Client: An aspartate juts from a helix at the heart of this site. The target is a Cro/C1-type HTH DNA-binding domain-containing protein from Desulfovibrionaceae: MSAELFEQTVVEEICRIADEKEINHSQLAKAAFGDAEKSITRWRQIRLPRKTTGKPQALTVADTYRLCEGLGIELGTLMFRASERFKMKQTSPNIQSKNVLKTAPN

The starting binder is a nanobody: QVQLQESGGGLVQAGGSLRLSCAASGTDDDPNAMGWYRQAPGKERELVAGIKSYGDTNYADSVKSRFTISRDNAKNTVYLQMNSLKPEDTAVYYCAARFGGNGRYDYWGQGTQVTVSS

Backbone model:
Amino acid sequence: MSAELFEQTVVEEICRIADEKEINHSQLAKAAFGDAEKSITRWRQIRLPRKTTGKPQALTVADTYRLCEGLGIELGTLMFRASERFKMKQTSPNIQSKNVLKTAPN
Amino acid sequence: QVQLQESGGGLVQAGGSLRLSCAASGTDDDPNAMGWYRQAPGKERELVAGIKSYGDTNYADSVKSRFTISRDNAKNTVYLQMNSLKPEDTAVYYCAARFGGNGRYDYWGQGTQVTVSS
């Protein structure tokens, strides 16, 4: 669960960086995986649930490196940003547990 | 050719709810962003809600907490759940999508009328 959520956070961060750089999904796929239609499908399968399994294709370290090359960033930069975002997801303000809030004494 | 089709508009009493849908077709690529704009008679078109392919959302202050945007990534479809509707929400609601990297919404639907009666 946590590991899969972290992996999804990495994918989301790649998409966020792409959007910041005004790179669409097809452009990134071609830059990362080669100038072919199958590259667009490969990137889509990493981002979106597949019909056969109901979950995305696993994001490999090699594919992550290629995506960073396509974005023009270092892998370490991506991983740092993703780690920081993952920490924020685990401390979401919408999960203000009553267990965390101390009730003031009457 | 990218096409956006809205549905779900109609007439509803104040305090009621509606759910708008917008489906994108004519492309294999996902939009980087989709959103809803509205235009009331005599007013400028204004952003209501937006959603990015990576899940980030934004809302106009006037609709925060009442409206929720969501997306079905597999279907290139965006939804706008509108709760606690007020007469001032009456407008034509337009779906918009951005596929390119210029930061501007490039594709627009024809619009769907939402009318909230007192």

Numbering runs sequentially along each chain, with no antibody scheme. How do they meet?

Consultant: All structures and outcomes here are computed rather than measured. That aspartate, target Asp19, forms salt bridges with binder Lys52 and Arg98 and a hydrogen bond with binder Tyr54. Binder Asp30 pairs with target Arg44 and Arg47, and binder Asp56 with target Arg16.

Client: How do the binder replacements serine 53 to threonine and asparagine 102 to arginine alter the interaction?

Consultant: The predicted interaction is diminished. In CDR2, Thr53 hydrogen-bonds to target His25, which serine only brushes, while CDR3 position 102 still just grazes target Glu22. The binder shifts, and these contacts don't explain the loss.

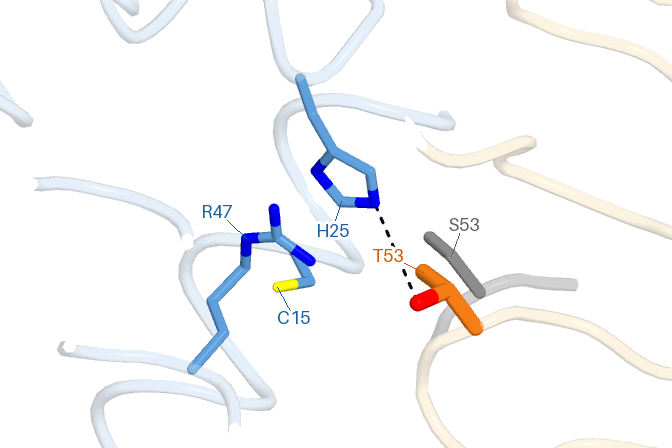
Serine 53 to threonine, with the old side chain gray, the new one orange and target Cys15, His25 and Arg47 blue. These views use one predicted model apiece and draw its polar contacts as dashes; the text goes by what most predictions agree on, which may be fewer bonds.

Client: Imagine the starting design with tyrosine 54 to arginine and phenylalanine 99 to leucine. How does its affinity compare?

Consultant: Predicted affinity is far lower, with no reliable binding position. Tyr54 in CDR2 lies against target Glu12, Cys15, Arg16 and Asp19, whereas Phe99 in CDR3 is peripheral. Losing the tyrosine is the likelier cause, though it isn't tested alone.

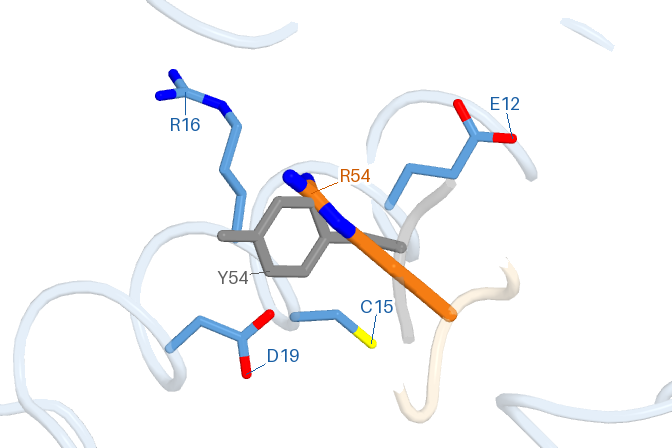
Tyrosine 54 to arginine beside target Glu12, Cys15, Arg16 and Asp19.

Client: After arginine 98 to serine and glycine 101 to serine, both in CDR3, does it bind more or less avidly?

Consultant: Apparently neither; predicted binding is about unchanged. The salt bridge to target Asp19 goes, but Ser101 settles against target Glu22, Ile23 and Asn24, hydrogen-bonding to the Glu22 backbone. Gain may offset loss. Neither replacement is kept.

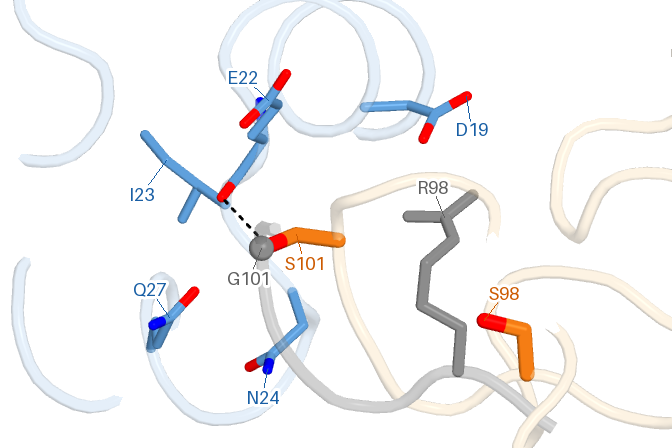
Glycine 101 to serine and arginine 98 to serine near target Asp19, Glu22, Ile23 and Asn24.

Client: With aspartate 56 to serine and glycine 101 to valine, would it lose grip?

Consultant: Yes, its modelled grip loosens. CDR2 gives up its salt bridge to target Arg16, and Val101 resting on target Glu22 apparently fails to compensate.

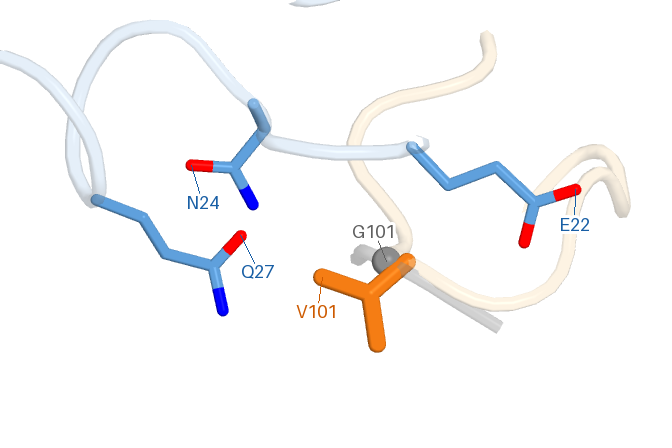
Glycine 101 to valine near target Glu22, Asn24 and Gln27.

Client: What do tyrosine 54 to aspartate and aspartate 56 to glutamine do to the interaction?

Consultant: It is greatly diminished in the prediction. Asp54 takes over the salt bridge to target Arg16 from position 56, but the tyrosine's contacts with target Glu12 and Asp19 vanish. A small charged group seems a poor substitute for a broad ring along this helix.

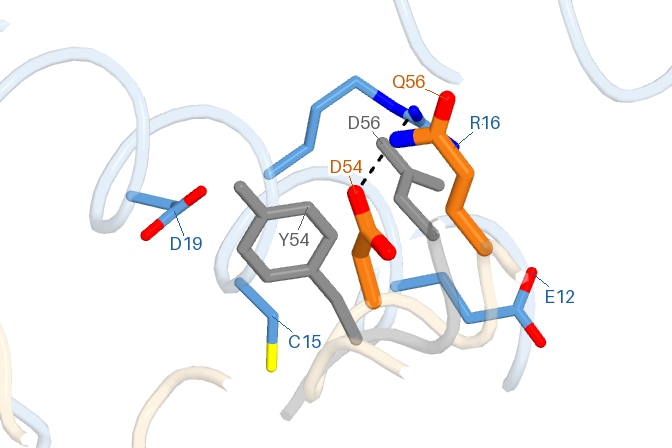
Tyrosine 54 to aspartate and aspartate 56 to glutamine beside target Glu12, Cys15, Arg16 and Asp19.

Client: How does affinity compare with aspartate 29 to glutamate and glycine 100 to leucine?

Consultant: Computed affinity is lower than the starting design's. Glu29 in CDR1 keeps the hydrogen bond to target Ser26, and Leu100 in CDR3 adds contact with target Asp19 and Asn24. That doesn't explain the drop; perhaps the loop needs glycine's flexibility.

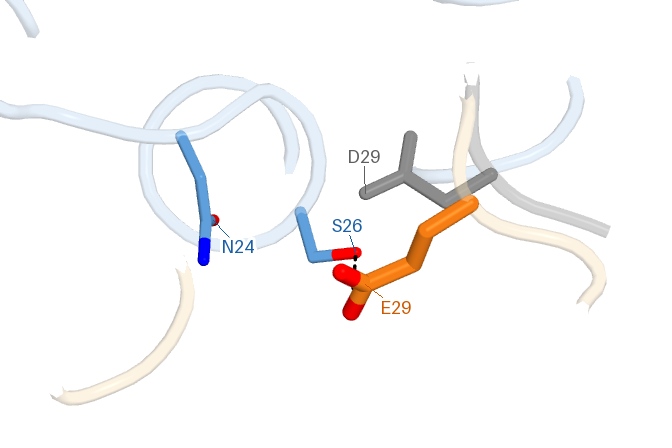
Aspartate 29 to glutamate near target Asn24 and Ser26, with the old binder overlaid on the new pose.

Client: Is binding more or less avid after asparagine 32 to histidine and glycine 101 to valine?

Consultant: More avid, the prediction suggests, so both carry forward in the best design so far. In CDR1, Asn32 only skims the surface, whereas His32 nestles against target Ala18, Asp19 and His25 and hydrogen-bonds to the target's Ile23 backbone. A compact polar ring plausibly fills that space better. Val101 also meets target Asn24, and binder Tyr54 loses some contacts, so the credit is uncertain.

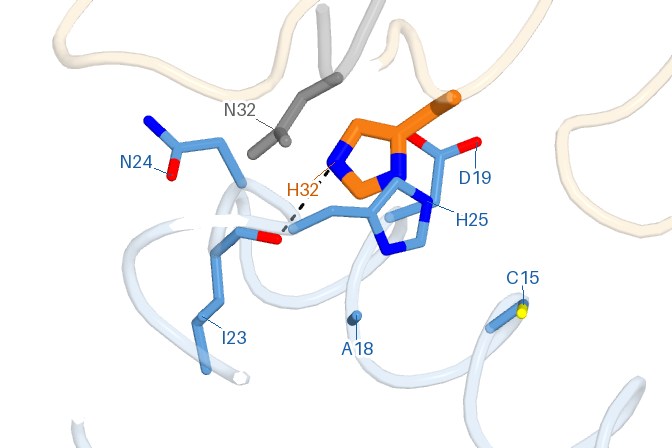
Asparagine 32 to histidine among target Ala18, Asp19, Ile23 and His25.

Client: Would arginine 98 to glycine and glycine 100 to lysine loosen that design's grip?

Consultant: Yes, its predicted grip loosens sharply, and no dependable complex emerges. Arg98 bridges to target Asp19 and hydrogen-bonds to the backbone of target Val100. Since serine at 98 is tolerated in an earlier pairing, the lysine or a change in loop flexibility may share the blame.

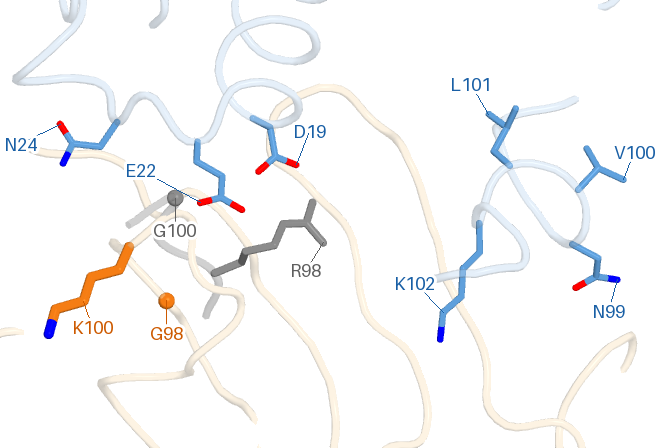
Arginine 98 to glycine and glycine 100 to lysine near target Asp19, Glu22, Asn24 and Val100.

Client: How do methionine 34 to tyrosine and aspartate 106 to glutamine alter the interaction?

Consultant: The modelled interaction is diminished. Asp106 in CDR3 touches Leu101 and hydrogen-bonds to Thr103 in the target's tail, which Met34 in CDR1 hardly reaches. Neither new residue holds a lasting contact, so the lost hydrogen bonds may matter.

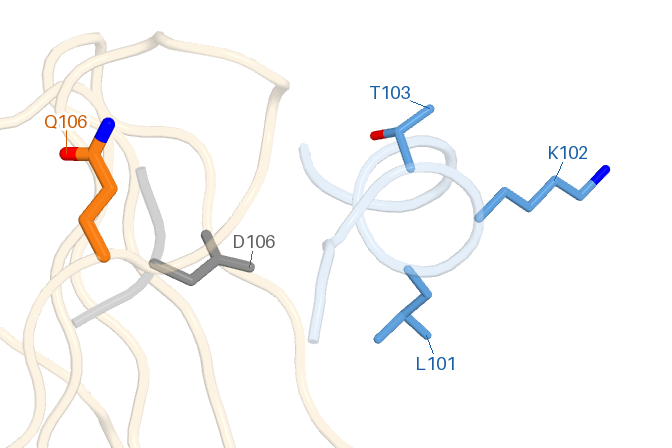
Aspartate 106 to glutamine beside target Leu101, Lys102 and Thr103.

Client: Picture the best design so far with aspartate 56 to asparagine and tyrosine 105 to glutamine. How is its affinity?

Consultant: Far lower, by prediction, with no trustworthy placement. Here Asp56 sits near the like-charged target Glu12, so neutralizing it looks harmless. Losing the ring of CDR3's Tyr105 against target Glu22 may be the cost, but the effects aren't separated.

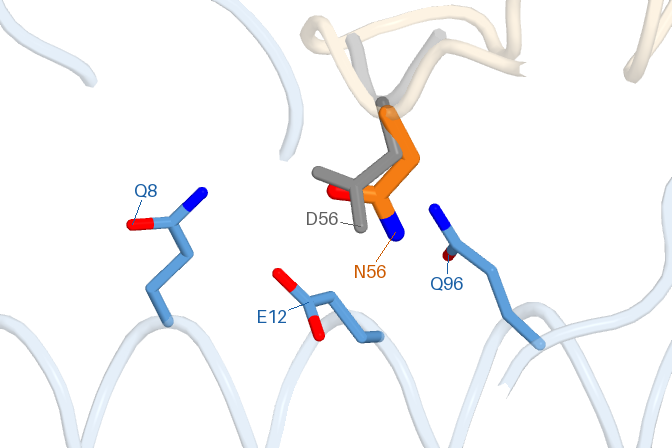
Aspartate 56 to asparagine, overlaid on the earlier pose, near target Gln8, Glu12 and Gln96.

Client: After glycine 55 to arginine and tyrosine 59 to arginine, in CDR2, does it bind more or less avidly?

Consultant: Less avidly, as modelled. Arg55 gains a salt bridge to target Glu12, and position 59 stays clear of the target. But the binder shifts, and its Asp29 and Asp30 lose contact with target Asn24 and His25 respectively, which may outweigh the new pairing.

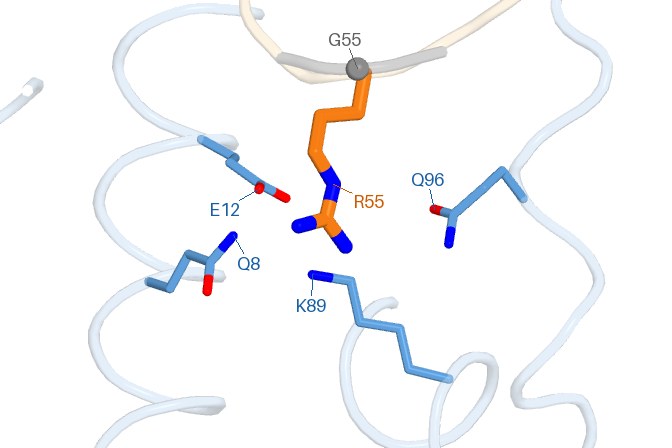
Glycine 55 to arginine near target Gln8 and Glu12, with the old binder overlaid on the new pose.

Client: Would it lose grip with aspartate 30 to valine and alanine 33 to serine, in CDR1?

Consultant: Yes, the computed grip is far looser, without a credible docked arrangement. Valine cannot replace the salt bridges from Asp30 to target Arg44 and Arg47. Ala33 merely brushes target Val100, so the lost charge is the stronger suspect.

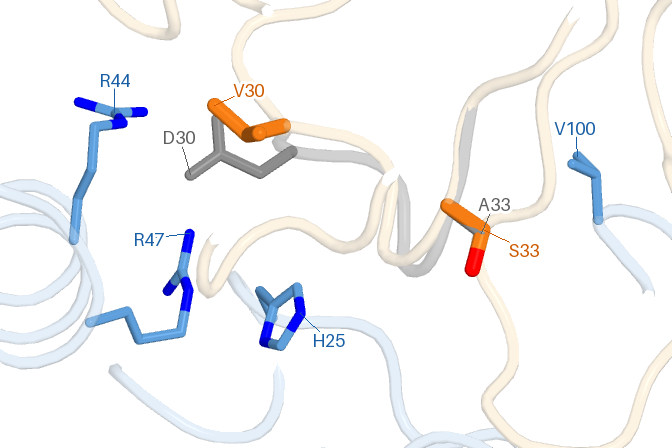
Aspartate 30 to valine and alanine 33 to serine, overlaid on the earlier pose, near target His25, Arg44, Arg47 and Val100.

Client: How do serine 53 to aspartate and phenylalanine 99 to leucine change the interaction?

Consultant: The predicted interaction is enhanced, and both are kept. Asp53 retains a hydrogen bond to target His25 while shedding serine's other contacts, and Leu99 just grazes target Asn24. As the binder resettles, its Lys52 and Tyr54 regain their bonds to target Asp19, so the benefit may be indirect.

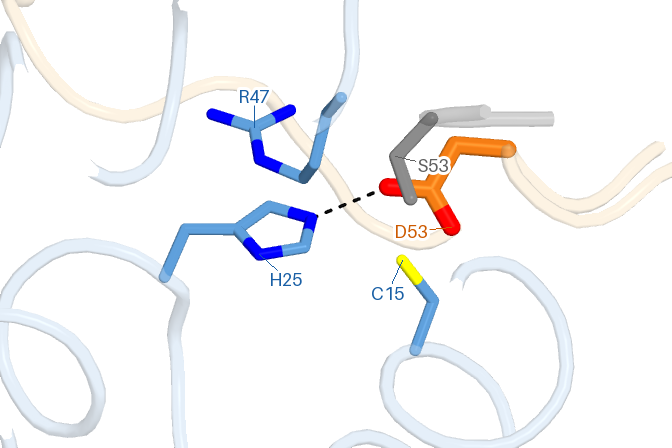
Serine 53 to aspartate near target Cys15, His25 and Arg47.

Client: Suppose that design takes histidine 32 to asparagine and aspartate 53 to serine. How does affinity compare?

Consultant: Expected affinity is far lower. Asn32 loses the ring's packing and its bond to the target's Ile23 backbone, and Ser53 scarcely reaches target His25. This supports the value of the pair without separating them.

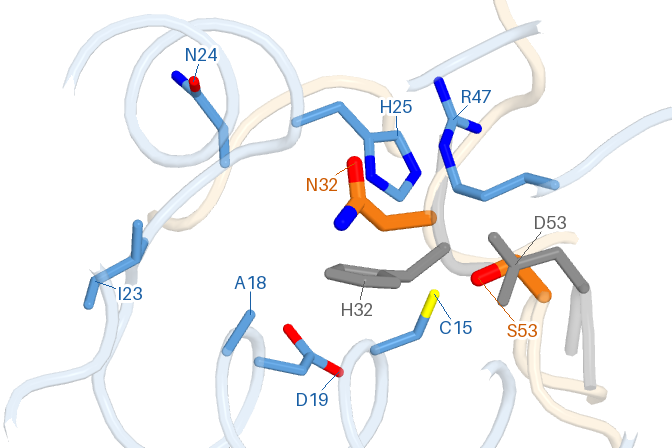
Histidine 32 to asparagine and aspartate 53 to serine among target Ala18, Asp19, Ile23 and His25.

Client: Is binding more or less avid with aspartate 56 to alanine and leucine 99 to asparagine?

Consultant: Less avid, according to the prediction. In the best design so far, Asp56 again pairs with target Arg16, which alanine cannot do. Asn99 sits closer against target Asn24, seemingly too little in return.

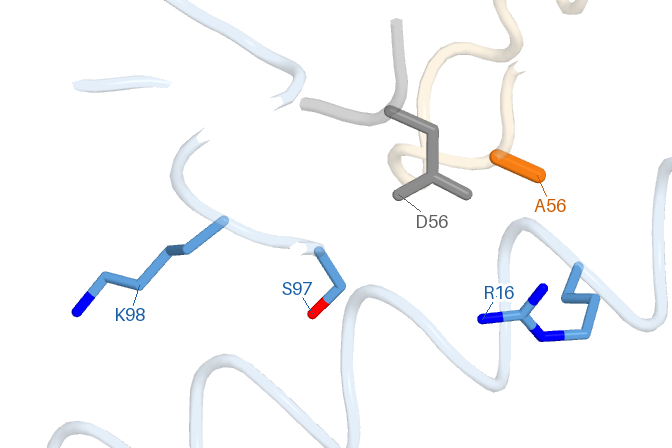
Aspartate 56 to alanine near target Arg16, Ser97 and Lys98.

Client: Would aspartate 30 to glycine and glycine 100 to leucine cost it grip?

Consultant: Yes, its modelled grip loosens greatly. The salt bridges to target Arg44 and Arg47 disappear, binder Asp29 loses its hydrogen bond to target Ser26, and Leu100 only skims target Asn24. Asp30 again looks important, although the leucine also appears in an earlier losing design.

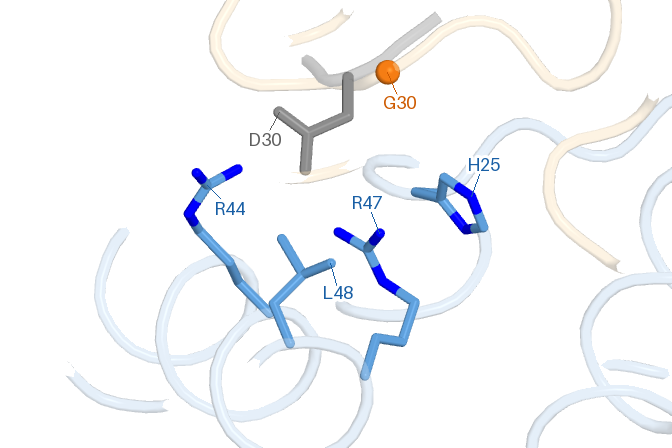
Aspartate 30 to glycine near target His25, Arg44, Arg47 and Leu48.

Client: What happens to the interaction with aspartate 53 to valine and valine 101 to histidine?

Consultant: It is predicted to be greatly diminished, leaving the binder's placement uncertain. Valine's side chain cannot hydrogen-bond to target His25, and histidine may be too bulky beside target Glu22, Asn24 and Gln27. Either could be responsible.

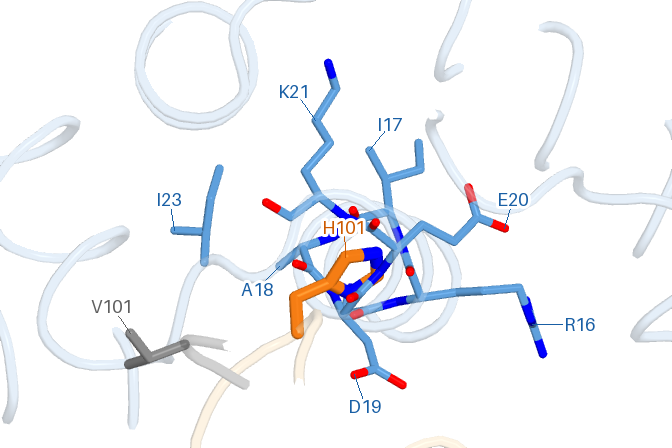
Valine 101 to histidine, overlaid on the earlier pose, with target Ala18, Asp19, Glu20, Lys21 and Ile23.

Client: Imagine only glycine 50 to aspartate and valine 101 to alanine. Where does affinity stand?

Consultant: Predicted affinity is higher, and both carry forward. Asp50 in CDR2 makes no lasting target contact, Ala101 brushes the same residues as valine, and binder Lys52 loses its bridge to target Asp19. The contacts leave this gain unexplained.

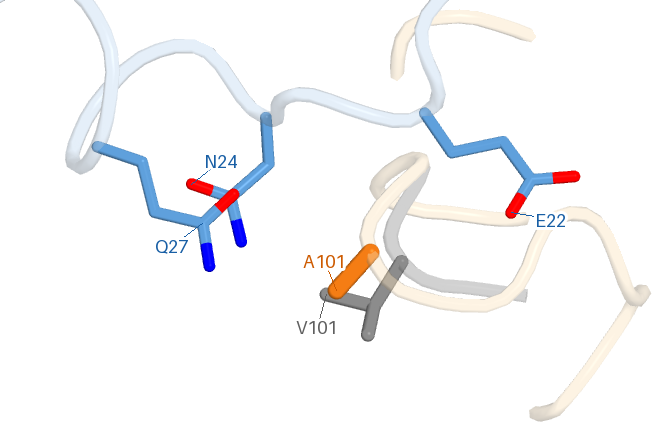
Valine 101 to alanine near target Glu22, Asn24 and Gln27.

Client: After histidine 32 to tyrosine and glycine 100 to asparagine, does it bind more or less avidly?

Consultant: Less avidly, as computed. Tyr32 keeps the bond to the target's Ile23 backbone and spreads onto target Cys15 and Asn24, while Asn100 stays marginal. The larger ring may displace the binder, or the loop may miss its glycine.

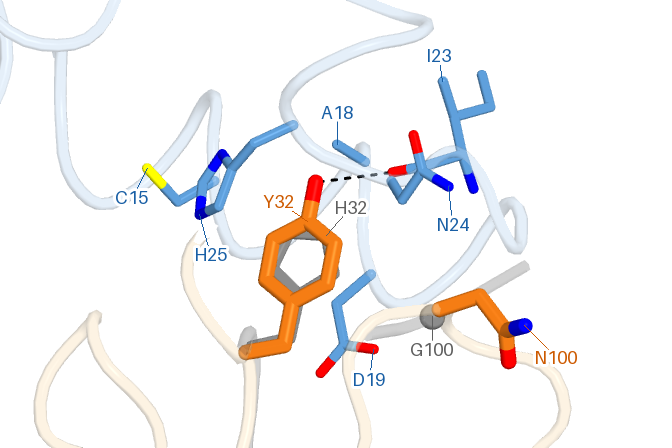
Histidine 32 to tyrosine and glycine 100 to asparagine among target Cys15, Asp19, Ile23, Asn24 and His25.

Client: Which design is best overall?

Consultant: The one carrying asparagine 32 to histidine, glycine 50 to aspartate, serine 53 to aspartate, phenylalanine 99 to leucine and glycine 101 to alanine. It is predicted to bind far better than the start, with a confidently modelled interface: QVQLQESGGGLVQAGGSLRLSCAASGTDDDPHAMGWYRQAPGKERELVADIKDYGDTNYADSVKSRFTISRDNAKNTVYLQMNSLKPEDTAVYYCAARLGANGRYDYWGQGTQVTVSS

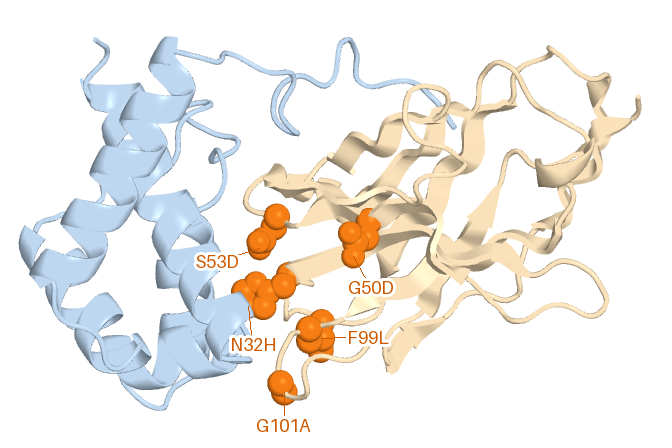
The whole final complex, with the target pale blue, the binder pale orange and side chains that differ from the start as orange spheres.

Client: So what does this target want from a binder?

Consultant: The predictions favor acidic side chains facing its arginines: binder Asp30 at target Arg44 and Arg47, and binder Asp56 at target Arg16. Around target Asp19, they favor an aromatic hydrogen-bond donor, binder Tyr54, and a compact polar ring, binder His32. Binder Arg98 supplies a positive partner there, though its loss can apparently be offset. Short polar side chains, binder Asp29 and Asp53, provide hydrogen bonds along target Asn24, His25 and Ser26. In CDR3, the predictions lean toward glycine at 100 and a small residue at 101.

They disfavor removing the charge at binder positions 30 or 56, giving up the ring at 54, or enlarging 100. Because the replacements come in pairs, each of these preferences is an inference. Added contact alone is a poor guide, since several designs gain it locally and are still predicted to bind less well.